Fitting a minibinder to a MarR family regulator

The starting design is a 69-residue minibinder that lays two helices against a mostly helical surface of its target, a MarR family transcriptional regulator from Hyphomicrobiales.

Target: MADDELPRVDQQVCFALYSTLHAVNKVYAPLLEPLGLTYPQYLVMLVLWEADDITVKAIGERVYLDSGTLTPLLKRLEASGLLARARDPKDERQVRVSLTQKGGDMRASAKTIPGEIARAMGRSPEDLKAVRKELRRIRNALLGKREKPDKPPKAGSRLDPG

Starting binder: PSEAMRRAYAEQRRLQRIMDRGFARVEELFRLYEAAGGDRRAKRRYSREIARIMRRLFRLFREYLKVQA

Structure prediction before any mutation:
Amino acid sequence: MADDELPRVDQQVCFALYSTLHAVNKVYAPLLEPLGLTYPQYLVMLVLWEADDITVKAIGERVYLDSGTLTPLLKRLEASGLLARARDPKDERQVRVSLTQKGGDMRASAKTIPGEIARAMGRSPEDLKAVRKELRRIRNALLGKREKPDKPPKAGSRLDPG
Amino acid sequence: PSEAMRRAYAEQRRLQRIMDRGFARVEELFRLYEAAGGDRRAKRRYSREIARIMRRLFRLFREYLKVQA
Repeated sequence: MADDELPRVDQQVCFALYSTLHAVNKVYAPLLEPLGLTYPQYLVMLVLWEADDITVKAIGERVYLDSGTLTPLLKRLEASGLLARARDPKDERQVRVSLTQKGGDMRASAKTIPGEIARAMGRSPEDLKAVRKELRRIRNALLGKREKPDKPPKAGSRLDPG
Repeated sequence: PSEAMRRAYAEQRRLQRIMDRGFARVEELFRLYEAAGGDRRAKRRYSREIARIMRRLFRLFREYLKVQA
């Protein structure tokens, strides 16, 4: 008999994660549309604003996207004039990504987004830090990167209230 | 934004609306499952429906990621 006593606690957590990510995307979308960015494109721009001229591999590691997803995304950002891709002169197997003037200048236009997200979440900075810490622990466990957790905060609130 | 980007935003919103209904239904089914108490037939029925909707939500999410890329 197929007898999963569904829903189980772990299945409810997975649903909470999916629905929270969905809510995050809904909040970001109207904020990013005036900039011509989707959410994963915005994540890539955040990486480049912090550390310009890095490899595609390094970007993928920071934003948790494989090259099959990342390459077409970078091509679209390049077509929009926000970045340029070139082979790494020190290793032609690698592609480096750098901001254009337009891409660099866009950082100022994006300055309001973190405040808008914080407002939409309606949580204190300490609450958000605790949520981020717990999500990091879960992700590391699922990816095989074990780390001893501290005492987690009470799980009475949504992980990412939106 | 280009015409391609406008179509991407419209498709993103369309998928969001479908996913909203799916998430809401799953949440209702979780409540029904808990409320069923010892009624094992009802719990099995709710569990199967939850699984079916979750599989559809996974497919929709994959489409959503493609639109965003």

The binder's first helix runs from Y9, beside target G36, past F23, against target F15 and Y18, to Y33, beside target L6. Its second helix covers target F15, Y18 and N25. All structures and binding effects here are computed, not measured, and may be mistaken.

Each step mutates the running best, initially this design, and only improvements carry forward.

Problem: Is Q to F at position 16, with F to I at 61, a gain or a loss for binding?

Solution: A large predicted gain, and both mutations stay. Binder F16 keeps glutamine's contacts with target H22 and K26 and adds N25 and A29, while binder I61 holds target Y18 but releases L21. The ring's broader coverage may explain the gain, though neither mutation is tested alone.

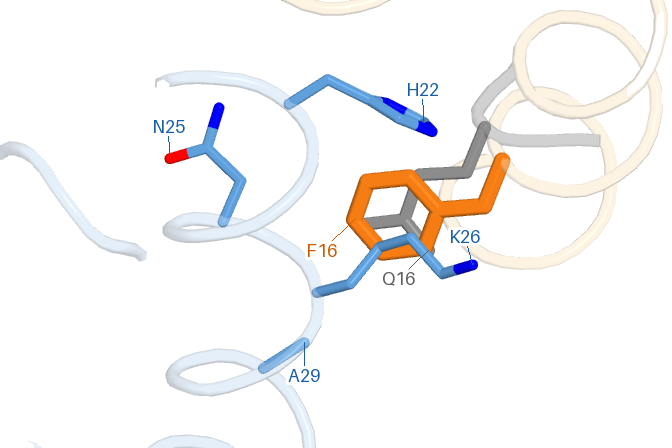
Q to F at position 16 beside target H22, N25, K26 and A29, with the old side chain gray, the new orange and the target's residues blue. Each close-up shows one of several predicted models, with close polar atoms joined by dashes; only those that persist from model to model count as bonds in the text.

Problem: Would E to D at position 34 be preferred over the running best?

Solution: No; predicted binding is about equal. Glutamate only grazes target Q12, so the shorter aspartate presumably has little to lose.

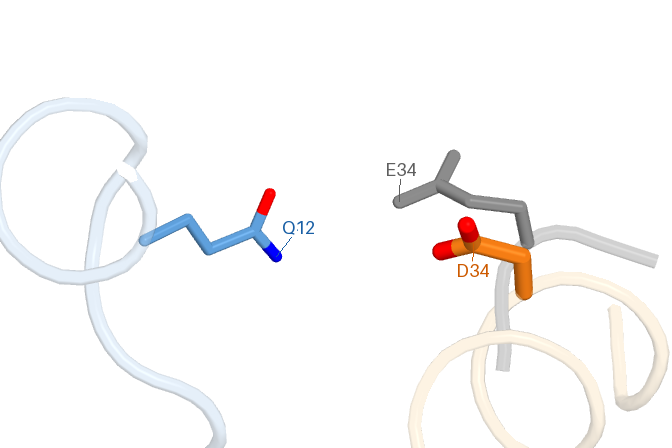
E to D at position 34 near target Q12.

Problem: Do E to P at position 3, Y to I at 33, F to H at 58 and I to D at 61 improve recognition?

Solution: Yes, predicted recognition improves, and all four stay. Binder I33 still rests on target L6 and P7, without tyrosine's hydrogen bond. Target Y18 keeps contact with binder position 58, largely loses 61 and gains M54. Binder P3 makes no lasting contact. These shifts do not readily explain the improvement.

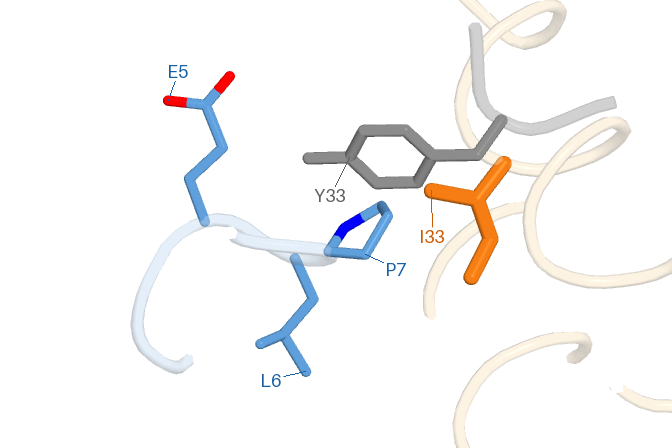
Y to I at position 33 beside target E5, L6 and P7.

Problem: Is Y to G at position 9, with M to N at 54, an upgrade?

Solution: No, it is a predicted downgrade. Glycine gives up tyrosine's packing against target E33 and G36 and its hydrogen bond to the L37 backbone. Asparagine scarcely reaches target F15, where methionine covers both F15 and Y18. Either loss could matter.

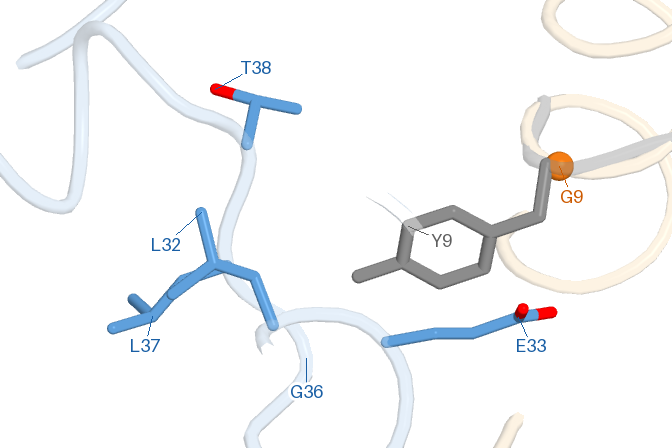
Y to G at position 9 beside target E33, G36 and L37.

Problem: In your view, is M to S at position 5, with M to V at 54, a gain or a loss?

Solution: Seemingly neither; the prediction is a wash. Serine withdraws from target G36, valine leaves target F15 and Y18, and binder R13 loses its salt bridge to target E33. The contacts do not explain this tolerance, but methionine at 54 appears dispensable here.

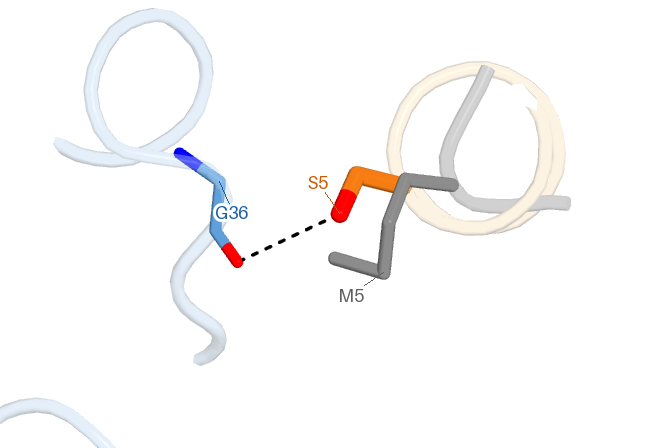
M to S at position 5 near target G36.

Problem: Would Y to F at position 9, with E to A at 28, be preferred?

Solution: No; neither design is expected to bind better. Phenylalanine lacks the hydroxyl that bonds to target L37, yet its ring covers the same patch. Binder position 28 stays outside the interface.

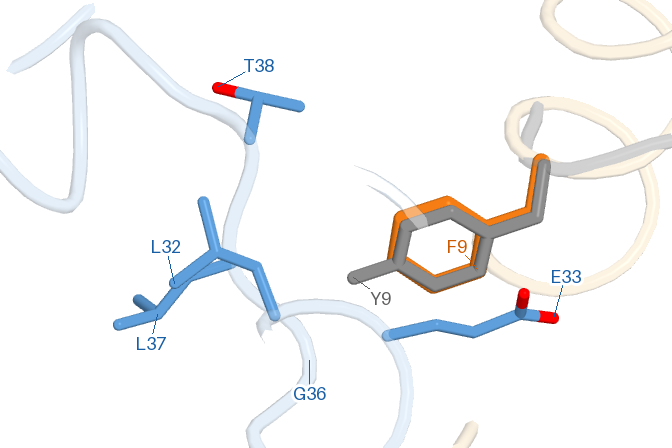
Y to F at position 9 beside target E33, G36 and L37.

Problem: Do F to H at position 16, E to L at 27, L to Y at 57 and Y to Q at 64 improve recognition?

Solution: No; modelled recognition is essentially unaffected. Histidine misses target A29, and glutamine loses the hydrogen bond to target N25. Binder L27 keeps target F15, while binder Y57 and L65 gain packing on target Y18 and P40, respectively. Gains and losses may cancel.

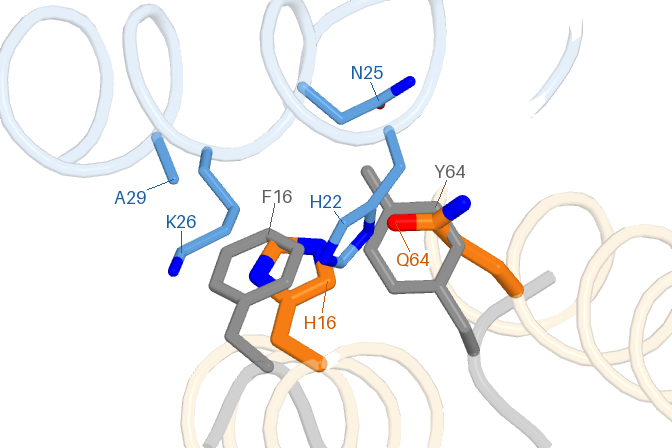
F to H at position 16 and Y to Q at 64 near target H22, N25, K26 and A29.

Problem: Is Y to L at position 64 an upgrade?

Solution: Yes, a predicted upgrade, and it joins the running best. Leucine surrenders the hydrogen bond and most contact with target N25, but neighboring binder L65 now meets target P40 and T69. Perhaps the smaller, helix-friendly side chain lets this end settle more snugly.

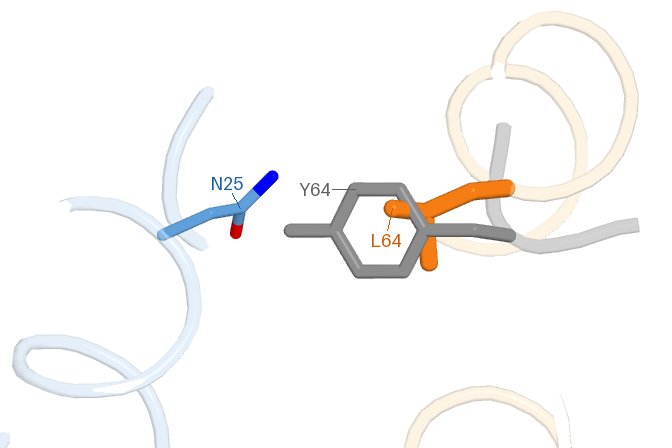
Y to L at position 64 near target N25.

Problem: On this new background, is Y to F at position 9 a gain or a loss?

Solution: A computed wash again. The ring stays against target E33, G36 and L37, suggesting that tyrosine's hydrogen bond adds little.

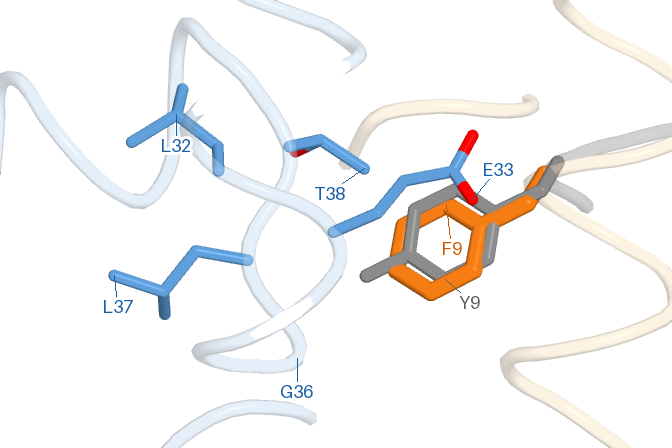
Y to F at position 9 near target E33, G36 and L37.

Problem: Would M to K at position 19, I to Y at 33, H to F at 58 and K to R at 66 be preferred?

Solution: No; the predictions are about level. Binder K19 and F58 preserve contacts with target H22 and Y18, respectively, and binder R66 stays clear. Tyrosine bonds to the target L6 backbone, a gain possibly offset by binder F30 leaving target P7 and Q12.

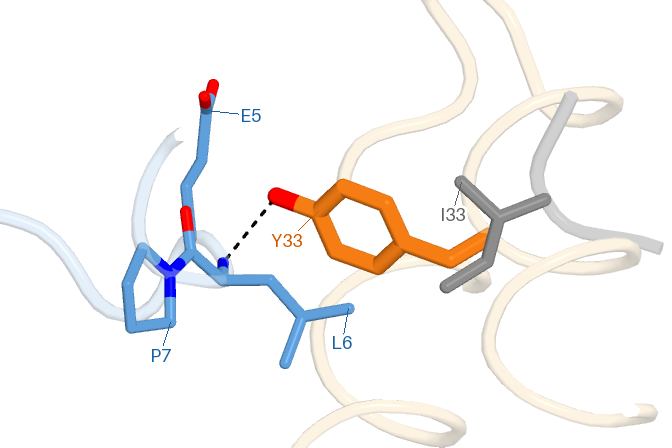
I to Y at position 33 beside target E5, L6 and P7.

Problem: Do F to D at position 16, D to N at 20, R to M at 40 and D to L at 61 improve recognition?

Solution: No, predicted recognition worsens sharply. Of the ring's partners, binder D16 keeps only target H22, and neutral N20 cannot form the salt bridge to target K26. Those losses plausibly outweigh leucine's added contact with target L21. Binder position 40 remains peripheral.

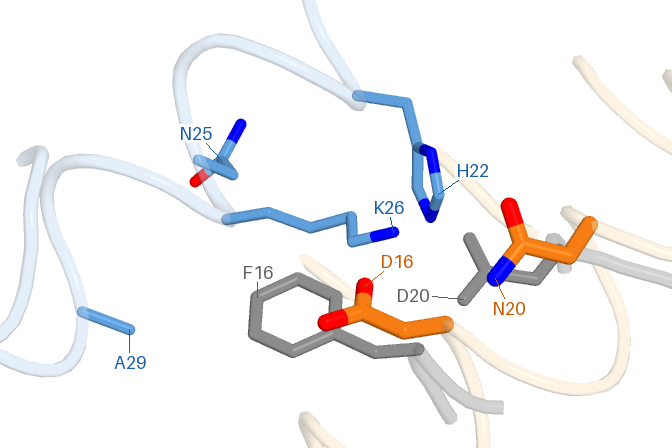
F to D at position 16 and D to N at 20 beside target H22, N25, K26 and A29.

Problem: Is H to F at position 58 an upgrade?

Solution: No, it is a predicted sideways move. Both rings lie against target Y18, so histidine's polarity seems unimportant.

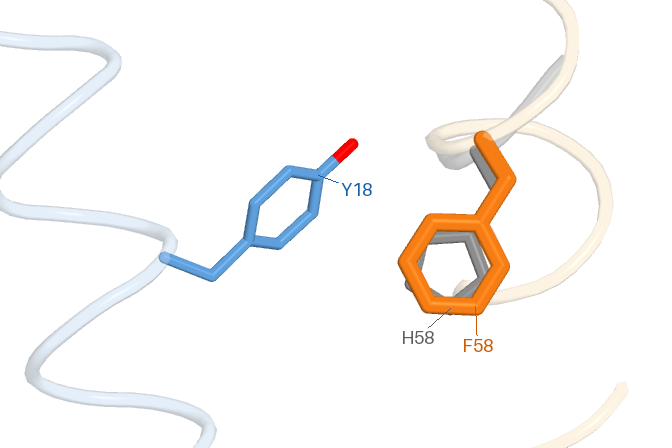
H to F at position 58 beside target Y18.

Problem: Are D to E at position 20, F to Y at 30, M to E at 54 and L to I at 65 a gain or a loss?

Solution: A predicted loss. Binder E20 keeps the salt bridge but not the hydrogen bond to target H22. Tyrosine loses target P7 and Q12, and isoleucine loses target P40. Binder E54 hardly reaches target F15, and its charge probably suits that aromatic patch poorly. No single cause is isolated.

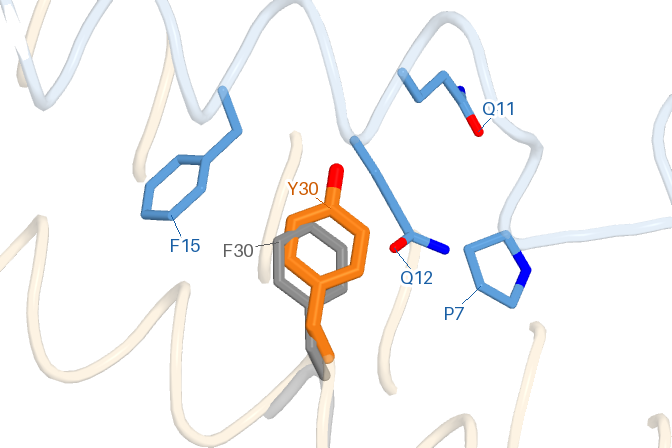
F to Y at position 30 beside target P7, Q12 and F15.

Problem: Would F to M at position 16 be preferred?

Solution: No; expected binding is similar. Methionine misses target A29 but spans H22, N25 and K26, suggesting that a large nonpolar chain can substitute for the ring.

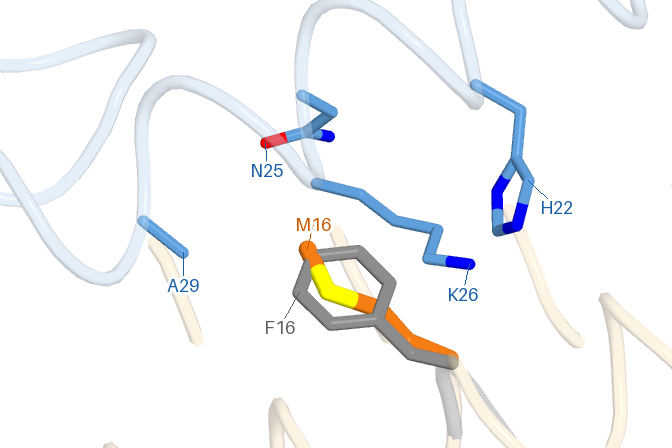
F to M at position 16 beside target H22, N25, K26 and A29.

Problem: Does I to Y at position 33, with D to S at 61, improve recognition?

Solution: No; computed recognition hardly changes. Serine maintains contact with target Y18, and tyrosine adds hydrogen bonds to the backbone of target E5 and L6. Such bonds may merely replace those the loop makes with water.

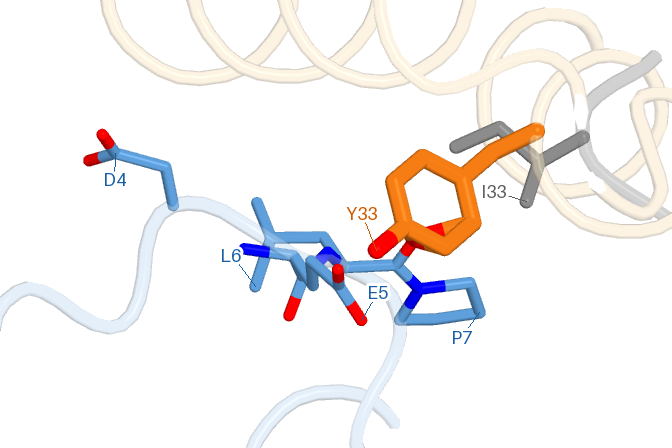
I to Y at position 33 near target D4, E5, L6 and P7.

Problem: Are D to S at position 20, R to N at 40, H to Y at 58 and D to E at 61 an upgrade?

Solution: No, a predicted downgrade. Serine hydrogen-bonds to target H22 and K26 but offers no charge, a plausible cost. However, binder Y58 also trades packing on target Y18 for a backbone hydrogen bond. Binder E61 bonds to that same residue, and N40 loses only a glancing contact.

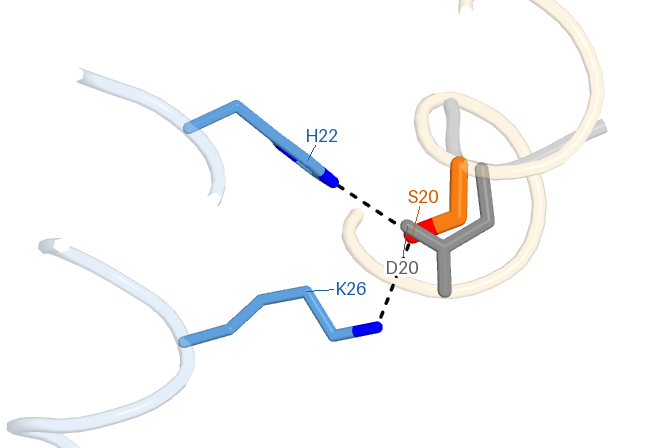
D to S at position 20 beside target H22 and K26.

Problem: Would you call Y to K at position 9, F to H at 16, F to R at 23 and M to V at 54 a gain or a loss?

Solution: A large predicted loss. The binder cannot be placed reliably, so its new contacts are unknown. Since binder H16 and V54 appear in earlier neutral steps, suspicion falls on the new charges, especially arginine replacing the ring nestled among target F15, Y18, S19 and H22.

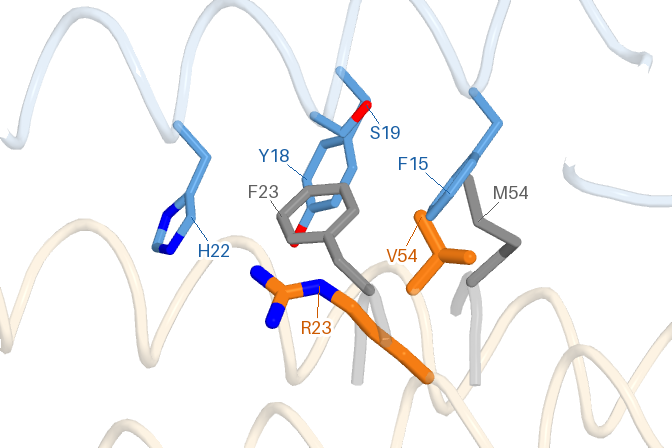
F to R at position 23 and M to V at 54 with target F15, Y18, S19 and H22.

Problem: Would Y to L at position 9, D to E at 20, F to L at 23 and A to E at 69 be preferred?

Solution: No, the running best is predicted to bind better. Binder L9 loses target G36 and L37, binder E20 loses the hydrogen bond to target H22, and binder R13 loses its salt bridge. The leucine at 23 keeps the ring's partners and the glutamate at 69 adds target P72, apparently without compensating.

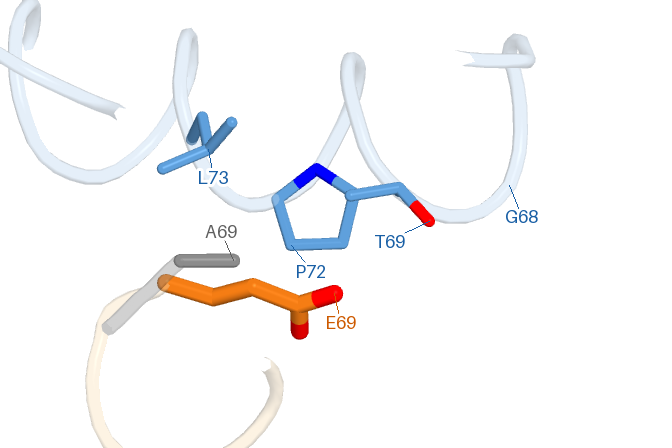
A to E at position 69 beside target T69, P72 and L73.

The best design overall comes from the eighth step and is predicted to bind far better than the start. It carries P3, F16, I33, H58, D61 and L64.

Final binder: PSPAMRRAYAEQRRLFRIMDRGFARVEELFRLIEAAGGDRRAKRRYSREIARIMRRLHRLDRELLKVQA

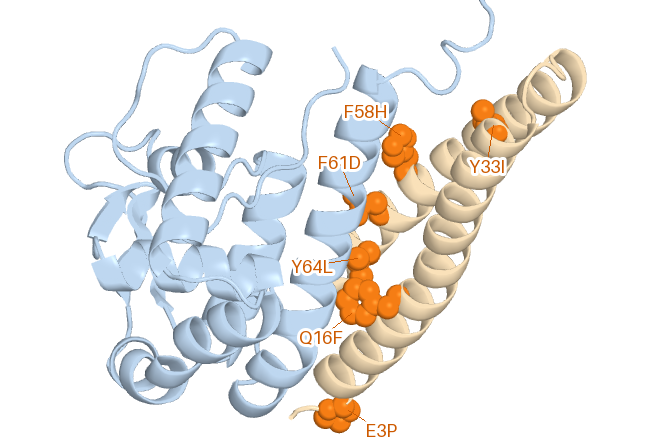
The final complex, with the target pale blue, the binder pale orange and side chains that differ from the start as orange spheres.

The predictions favor a nonpolar core, with binder F23, V26, F30 and M54 around target F15, and a large nonpolar side chain at 16, phenylalanine or methionine, across target H22, N25 and K26. They favor an aromatic ring at 9 and leucine over tyrosine at 64. Aspartate suits 20, where it engages both target H22 and K26; every step replacing it fares worse, though always alongside other mutations. Binder positions 33, 58 and 61 are more forgiving.

The same predictions caution against charge at 16, 23 or 54 and against removing the ring at 9, although that evidence also comes from combined mutations. Extra hydrogen bonds at the edge of the site bring no dependable predicted benefit.